Researcher: The starting design is a nanobody against an ABM domain-containing protein from Bacteroidota.

Target: MYTHIVSFKVKEGEGITFVELQKFEELTEAKPAGLDHFHIFKDRNEKNRYFLVEYWNSKEDKDRVESSKEHHLFHEHRKLIIDQKYETYECDVII

Nanobody: QVQLVESGGGLVQPGRSLRLSCAASGYISSIALWAWYRQAPGKQRELVASILGSGVTTYADSVKGRFTISRDNGKNTVYLQMNSLKPEDTAVYYCNVPVKDYWGQGTQVTVSS

Modelled complex:
């Protein structure tokens, strides 16, 4: 199982908006094919720090969805409420 | 099989207001996300505002505090209230439903003395 982890700095006051946008992307009729499940974590210490952890059936599934027009349009909406500098990690599930 | 029709554009003086409407027609059960984009001559299309079915909204920094997006689900219509208009707001404004990539034909807004 392939894991994609992203660390976001969300703009002040946009925490609820960020969570609702991510839920919309992951839980709607547009649910990305090959996404198994996901979690959103809020850092207990750093204000406005959120982590998105996505579990994919394969890297191919993630790459296909990430290149889609729908996904690119969604990213434009998210860009309005996050800092543009963010960190990503590409991982395999070991256990 | 969904059509989006924008209206409410026009020529106005700086500092004035306009209200844009976008009506969805055709085969629709519900729309989870609506957006307004704009494109000025010679520029790339930019996202202006969006609204989820939950009522949660987003705004571009350039319009925050001046523009308000709203929706009437009973009429399948999204609105953009545009206050304190500036010449920089001059553009064709497009209504968009991102999930299905539905776009209207656009409505011209011109802010000029």
């Amino acid at each position: 199982m392939y894991t994609h982890i992203v660390s976001f700095k969300v703009k002040e006051g946009e925490g609820i908006t960020f969570v609702e946008l991510q839920k919309f992307e992951e839980l709607t009729e547009a649910k990305p094919a090959g996404l198994d499940h996901f979690h959103i974590f809020k850092d207990r210490n750093e204000k406005n720090r959120y982590f998105l952890v996505e579990y994919w059936n394969s890297k191919e599934d993630k790459d296909r969805v990430e290149s889609s027009k729908e996904h690119h349009l969604f990213h434009e909406h998210r860009k309005l409420i996050i800092d543009q500098k963010y960190e990503t990690y590409e991982c395999d599930v070991i256990i | 099989q969904v059509q989006l029709v924008e209206s409410g554009g026009g020529l106005v003086q700086p500092g004035r207001s306009l209200r844009l409407s976008c009506a969805a027609s055709g085969y629709i059960s519900s729309i989870a996300l609506w957006a307004w984009y704009r494109q000025a001559p010679g520029k790339q299309r930019e996202l202006v505002a969006s609204i989820l079915g939950s009522g949660v909204t987003t705004y571009a920094d350039s319009v925050k505090g001046r523009f308000t997006i709203s929706r009437d689900n009973g009429k399948n219509t999204v609105y953009l209230q545009m206050n304190s208009l500036k010449p920089e707001d001059t553009a064709v404004y497009y209504c968009n439903v991102p999930v299905k990539d539905y776009w209207g034909q656009g409505t011209q807004v011109t802010v000029s003395s």

How does it sit?

Modeller: Mostly against target helices. Every structure and binding effect here is a prediction, not a measurement. Numbering runs sequentially along each chain, without an antibody scheme.

The binder's A32, L33, L52 and V99 gather around target F24, while its L33, L47 and S50 meet target H77. Binder Y37 hydrogen-bonds to target E76, and binder D61, K64 and D101 form salt bridges with target K11, E14 and K69, respectively.

Researcher: What about W34Y+V56I+V99L? Binder W34 has no steady contact, V56 touches target T17 and E20, and V99 touches target F24.

Modeller: The predicted effect is negative, and the mutant has no reliable placement. Larger side chains at 56 and 99 may crowd the interface, but no single swap can be blamed.

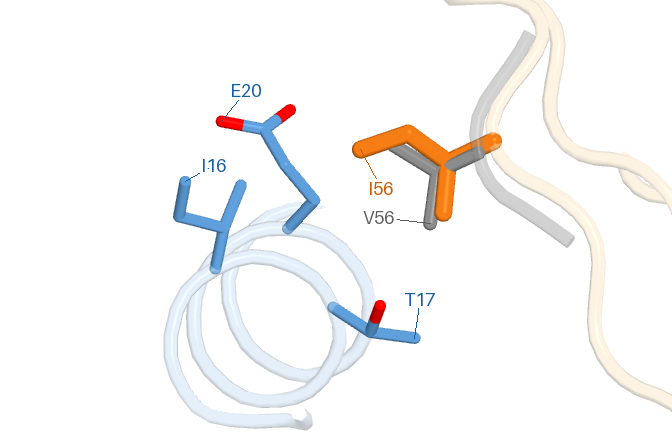
V56I beside target I16, T17 and E20, with the old side chain gray, the new one orange and target residues blue. Each close-up shows one of several predicted models, with close polar atoms joined by dashes; only those that persist from model to model count as bonds in the text.

Researcher: And L33N+L52M+S54K? L33 contacts target F24 and H77, L52 lies against target E20, L21 and F24, and S54 grazes E20.

Modeller: That is predicted to be very damaging, with no dependable pose. Two leucines around F24 change together, one becoming polar, which probably weakens the hydrophobic patch.

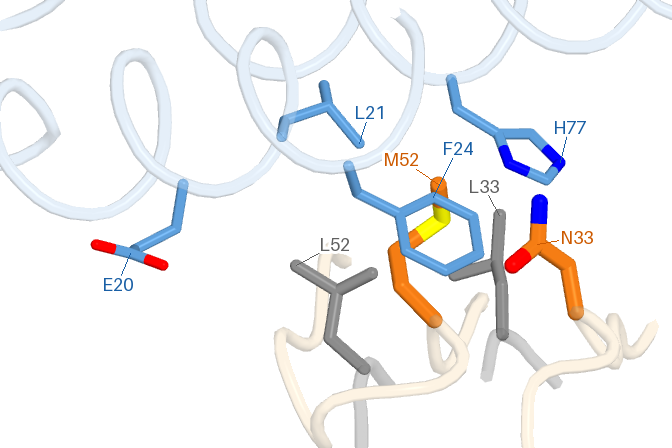
L52M and L33N with target E20, L21, F24 and H77.

Researcher: A32W+T58E+Y59A? These residues meet target F24, I81 and, faintly, L80, respectively.

Modeller: It is much less likely to bind, by the model, and its position is uncertain. Tryptophan may not fit, or glutamate may be poorly suited to nonpolar I81.

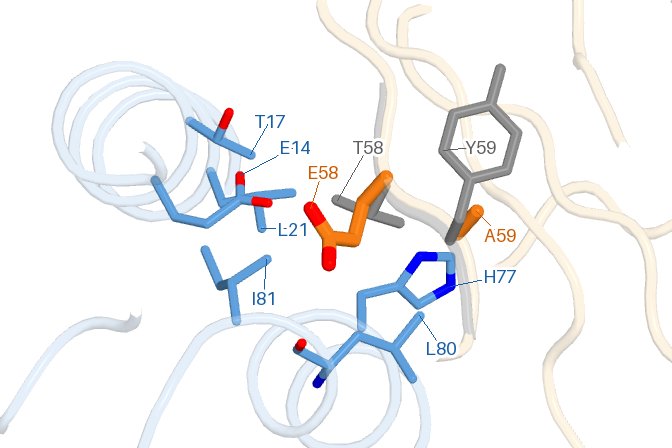
T58E and Y59A laid onto the earlier pose, near target L80 and I81.

Researcher: What of Y59R+V99R? Y59 in CDR2 only brushes target L80, and V99 in CDR3 rests on target F24.

Modeller: The pair is expected to help and becomes the incumbent. R59 forms a salt bridge with target E14, while binder K64 loses its own. R99 keeps F24, pairs with target E25 and hydrogen-bonds to target T28. Both arginines find acidic partners, a plausible source of the gain.

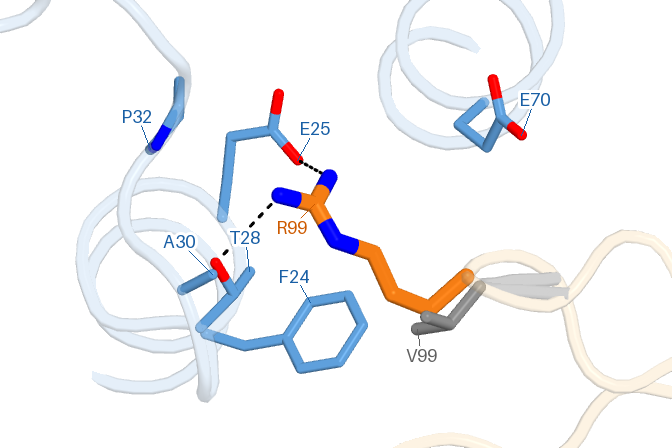
V99R with target F24, E25 and T28.

Researcher: Suppose R59Y+R99L replaces those arginines, which pair with target E14 and E25.

Modeller: The predicted effect is negative. L99 touches target F24 and E70, and binder K64 regains E14, but this apparently fails to replace the two arginine salt bridges.

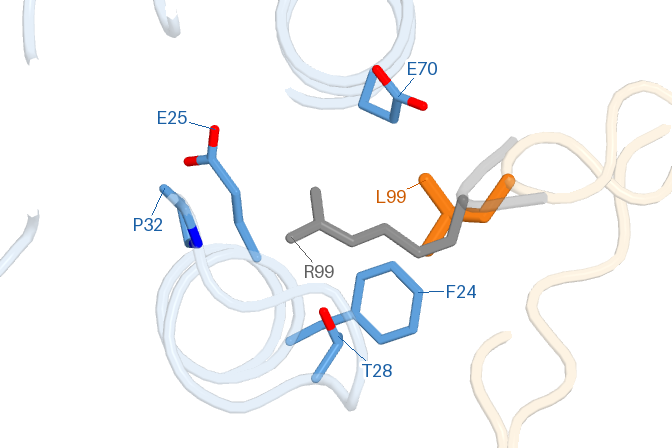
R99L with target F24, E25, T28 and E70.

Researcher: L33V alone? This CDR1 leucine spans target F24 and H77.

Modeller: It is expected to hurt. Valine keeps F24 but misses H77, and binder A32 and L52 lose F24. Leucine's reach seems to hold this cluster together.

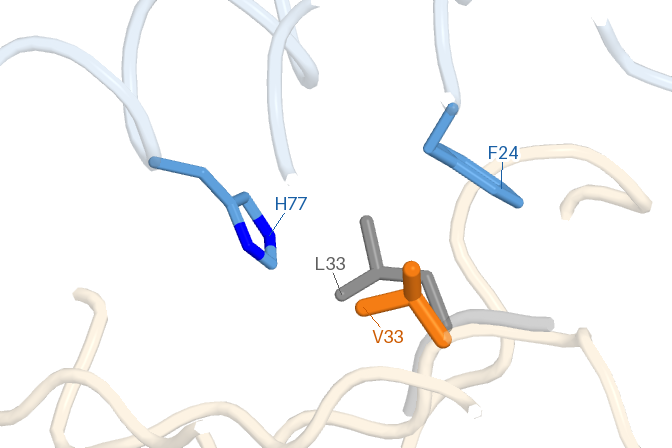
L33V with target F24 and H77.

Researcher: L52W+T58D? L52 covers target E20, L21 and F24, and T58 now touches target L80 and I81.

Modeller: The predicted effect is strongly negative, and no trustworthy pose emerges. The bulky ring could clash, or aspartate could pay a price for burying its charge beside hydrophobic residues.

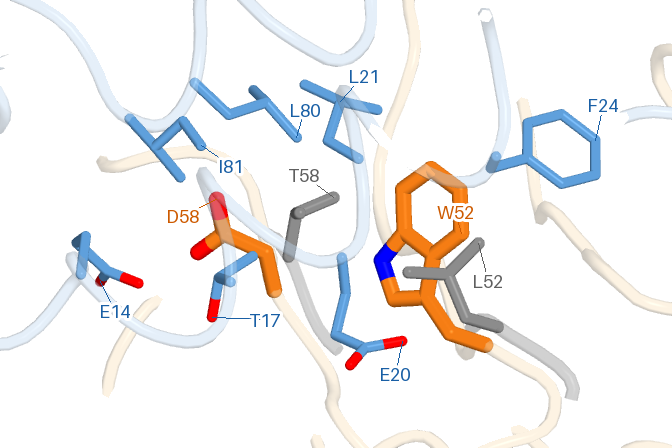
L52W and T58D with target E20, L21, F24, L80 and I81.

Researcher: How about I28V+R99I? I28 has no steady partner, whereas R99 engages target F24, E25 and T28.

Modeller: It is predicted to be tolerated, about level with the incumbent, which stays. V28 makes no steady contact and I99 keeps only F24. The salt bridge at 99 therefore looks dispensable here.

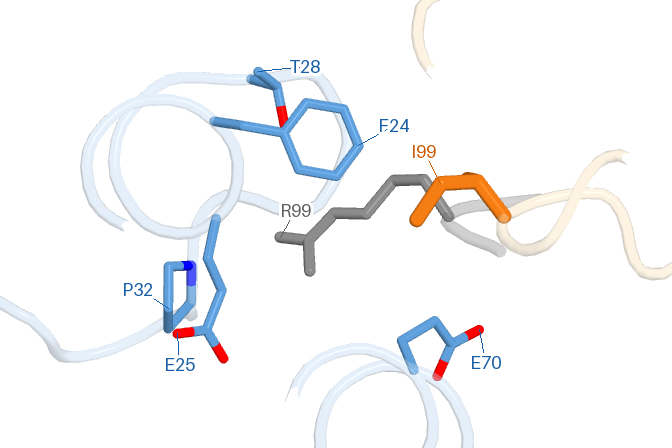
R99I with target F24, E25 and T28.

Researcher: And I31N+P98N+R99I? I31 lacks a steady contact, P98 skims target L73 and H77, and R99 still holds F24, E25 and T28.

Modeller: This mutant is more likely to bind, by the model, and takes over. N31 grazes target F24, N98 sits against it, and I99 reaches target F24, F74 and H77, although binder Y37 and D61 lose their polar links and A32 leaves F24. Removing proline may let CDR3 settle deeper, but that swap is not isolated.

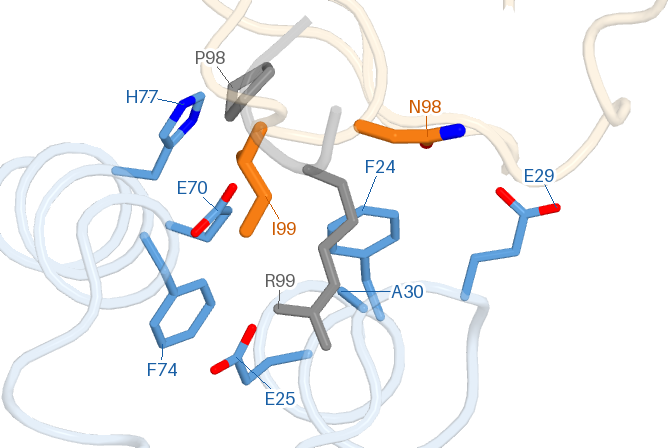
R99I and P98N with target F24, F74 and H77.

Researcher: Then I99V, shortening the residue that touches target F24, F74 and H77?

Modeller: It is predicted to be advantageous and is kept. V99 contacts target F24, E70, L73 and F74, giving up H77. The smaller side chain may fit this loop arrangement more comfortably.

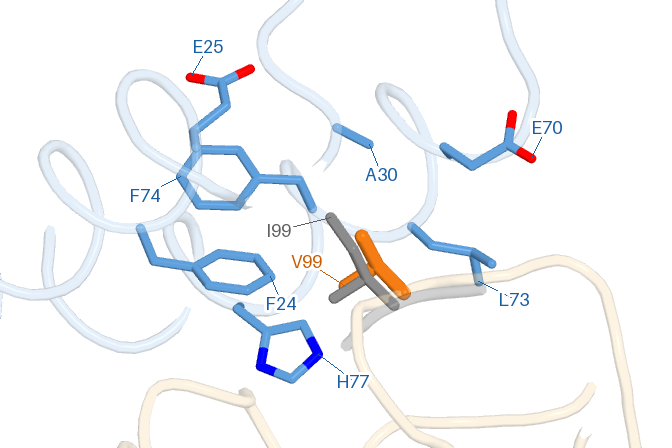
I99V with target F24, E70, L73, F74 and H77.

Researcher: S29D+V99R? S29 in CDR1 has no steady partner, and V99 sits among target F24, E70, L73 and F74.

Modeller: The predicted effect is positive, making a new incumbent. R99 retains all those contacts and adds salt bridges to target E25 and E29. Binder R59 also recovers its bridge to E14, which had lapsed. D29 makes no steady contact, so arginine's combination of packing and charge is the likelier explanation, though the swaps come together.

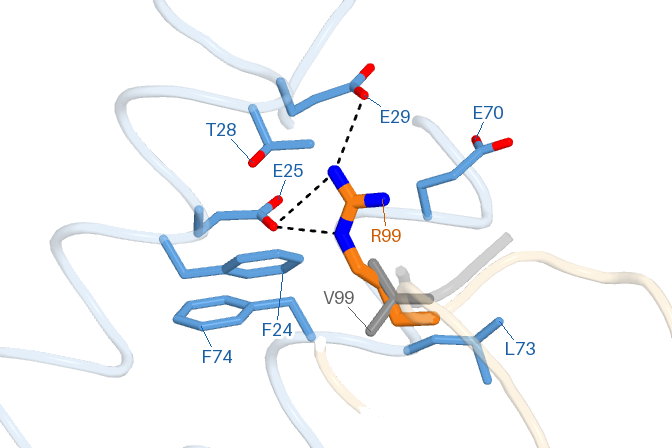
V99R with target F24, E25, E29, E70, L73 and F74.

Researcher: What about R59Y+R99I? R59 pairs with target E14, and R99 with target E25 and E29.

Modeller: That is expected to hurt badly. Y59 merely brushes target L80, and I99 packs against target F24, L73, F74 and H77 without salt bridges. Binder Y37 and S50 lose hydrogen bonds too. Since isoleucine at 99 is acceptable in earlier mutants with R59, losing both positive charges may be the problem.

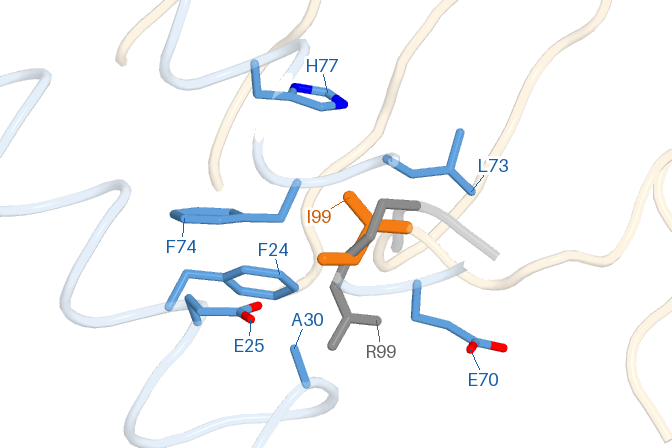
R99I with target F24, E25, L73, F74 and H77.

Researcher: N98E? This CDR3 asparagine rests against target F24.

Modeller: It is less likely to bind, by the model. E98 hydrogen-bonds to target H77 instead, while binder R99 loses L73 and F74 and binder Y37 loses its bond to E76. The new bond seems not to repay the disturbance around it.

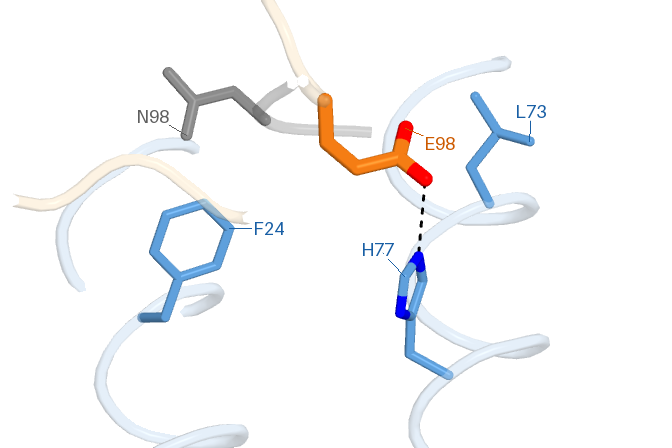
N98E with target F24, L73 and H77.

Researcher: S54F, where the CDR2 serine just grazes target E20?

Modeller: The predicted effect is neutral, so the incumbent stays. F54 finds no steady partner, and binder L52 loses target L21. The ring apparently has nothing to pack against.

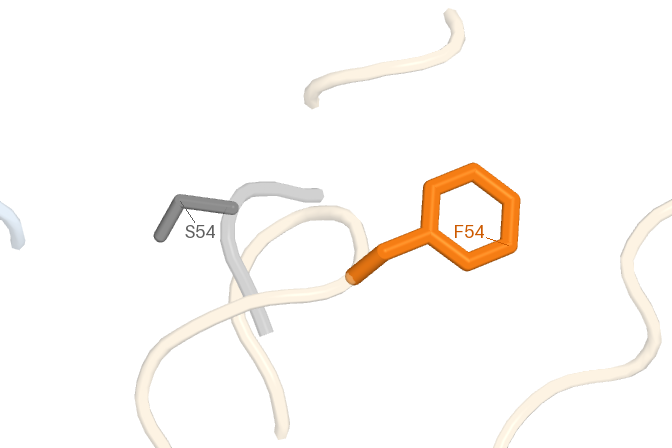
S54F with the old binder laid onto the new pose, and no target residue close enough to draw.

Researcher: S50E? That CDR2 serine hydrogen-bonds to target H77.

Modeller: It is predicted to be severely damaging, leaving no credible pose. Glutamate can pair with histidine in principle, but is probably too long, or too costly to bury, in serine's place.

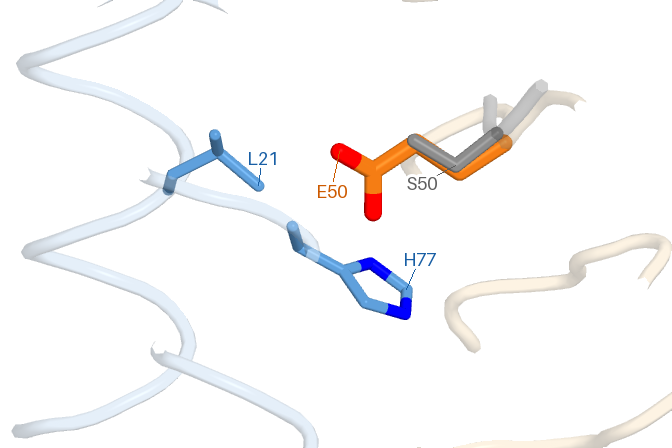
S50E with target L21 and H77.

Researcher: L52H+S54L+R59T? L52 touches target E20, L21 and F24, S54 skims E20, and R59 pairs with target E14.

Modeller: These swaps are expected to hurt. H52 keeps E20 and F24 but misses L21, L54 has no steady contact, and T59 only grazes target L80. Lost packing, the lost salt bridge or both could be responsible.

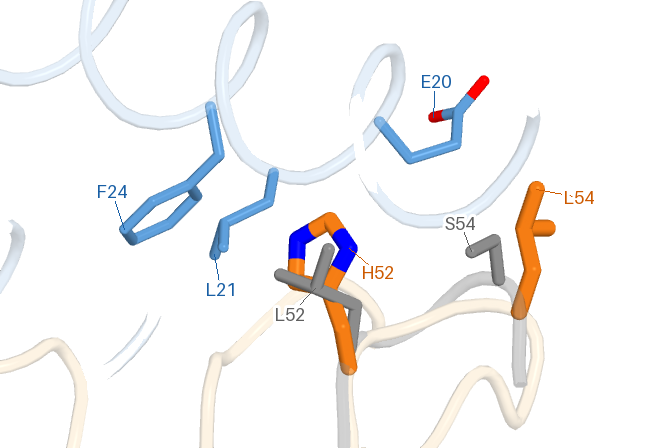
L52H and S54L with target E20, L21 and F24.

Researcher: L33I+D101S? L33 now reaches target L21, F24 and H77, and D101 in CDR3 forms a salt bridge with target K69.

Modeller: The mutant is far less likely to bind, by the model. I33 misses L21, binder L52 loses F24, and S101 has no steady contact. Branching nearer the backbone may spoil the fit at 33, but losing K69 could matter as well.

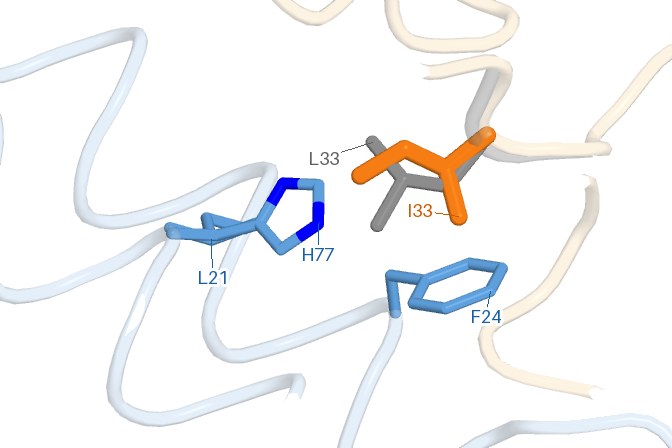
L33I with target L21, F24 and H77.

Researcher: And L33S+T57Y? L33 has those same partners, and T57 lightly touches target E14 and T17.

Modeller: The predicted effect is sharply negative. S33 keeps only F24, Y57 just brushes T17, and binder R99 loses target E29 and E70. Serine probably leaves the hydrophobic patch underfilled, though tyrosine may contribute.

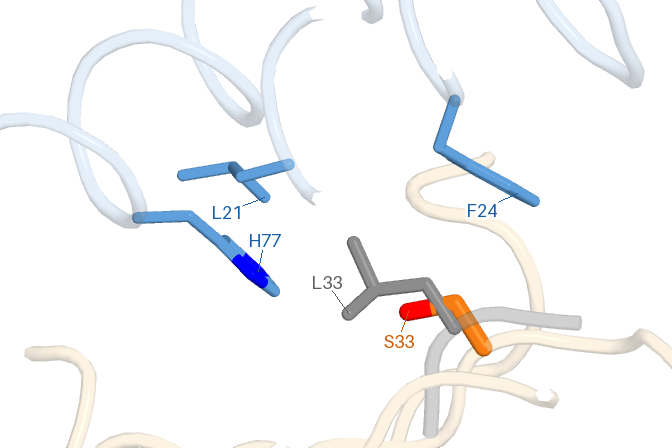
L33S with target L21, F24 and H77.

Researcher: Which design is best overall?

Modeller: The incumbent carrying S29D+I31N+Y59R+P98N+V99R relative to the start. It is much more likely to bind, by the model, and its predicted interface is confident.

Its sequence: QVQLVESGGGLVQPGRSLRLSCAASGYIDSNALWAWYRQAPGKQRELVASILGSGVTTRADSVKGRFTISRDNGKNTVYLQMNSLKPEDTAVYYCNVNRKDYWGQGTQVTVSS

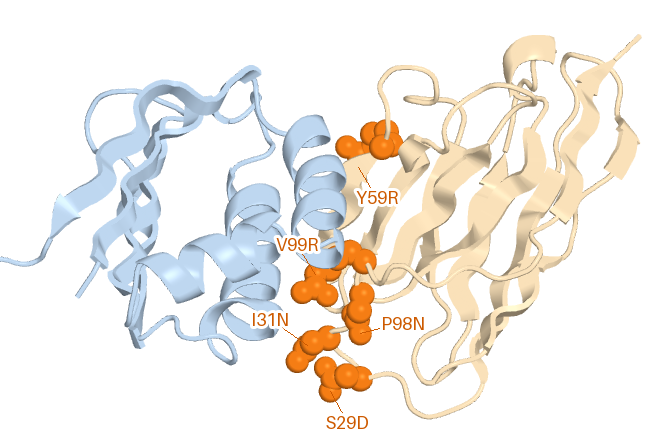
The final complex, with the target pale blue, the binder pale orange and side chains that differ from the start as orange spheres.

Researcher: So what does this target want from a binder?

Modeller: The predictions favor close packing around target F24 and H77, with complementary charges at the edges. Binder L33 and L52 cover target L21 and F24, L47 and T58 cover target L80, and small polar S50 bonds to H77. In CDR3, neutral N98 is preferred to glutamate. Position 99 accepts valine or isoleucine, but the best design uses arginine, which packs against target F24, L73 and F74 while reaching E25 and E29. Binder R59 pairs with target E14, D101 with K69, and Y37 bonds to E76.

The predictions argue against shortening L33, putting glutamate at 50 or 98, and removing both arginines. Replacing L52 or making 58 acidic also looks unfavorable, though only in combined swaps, and an aromatic ring at 54 brings no expected gain.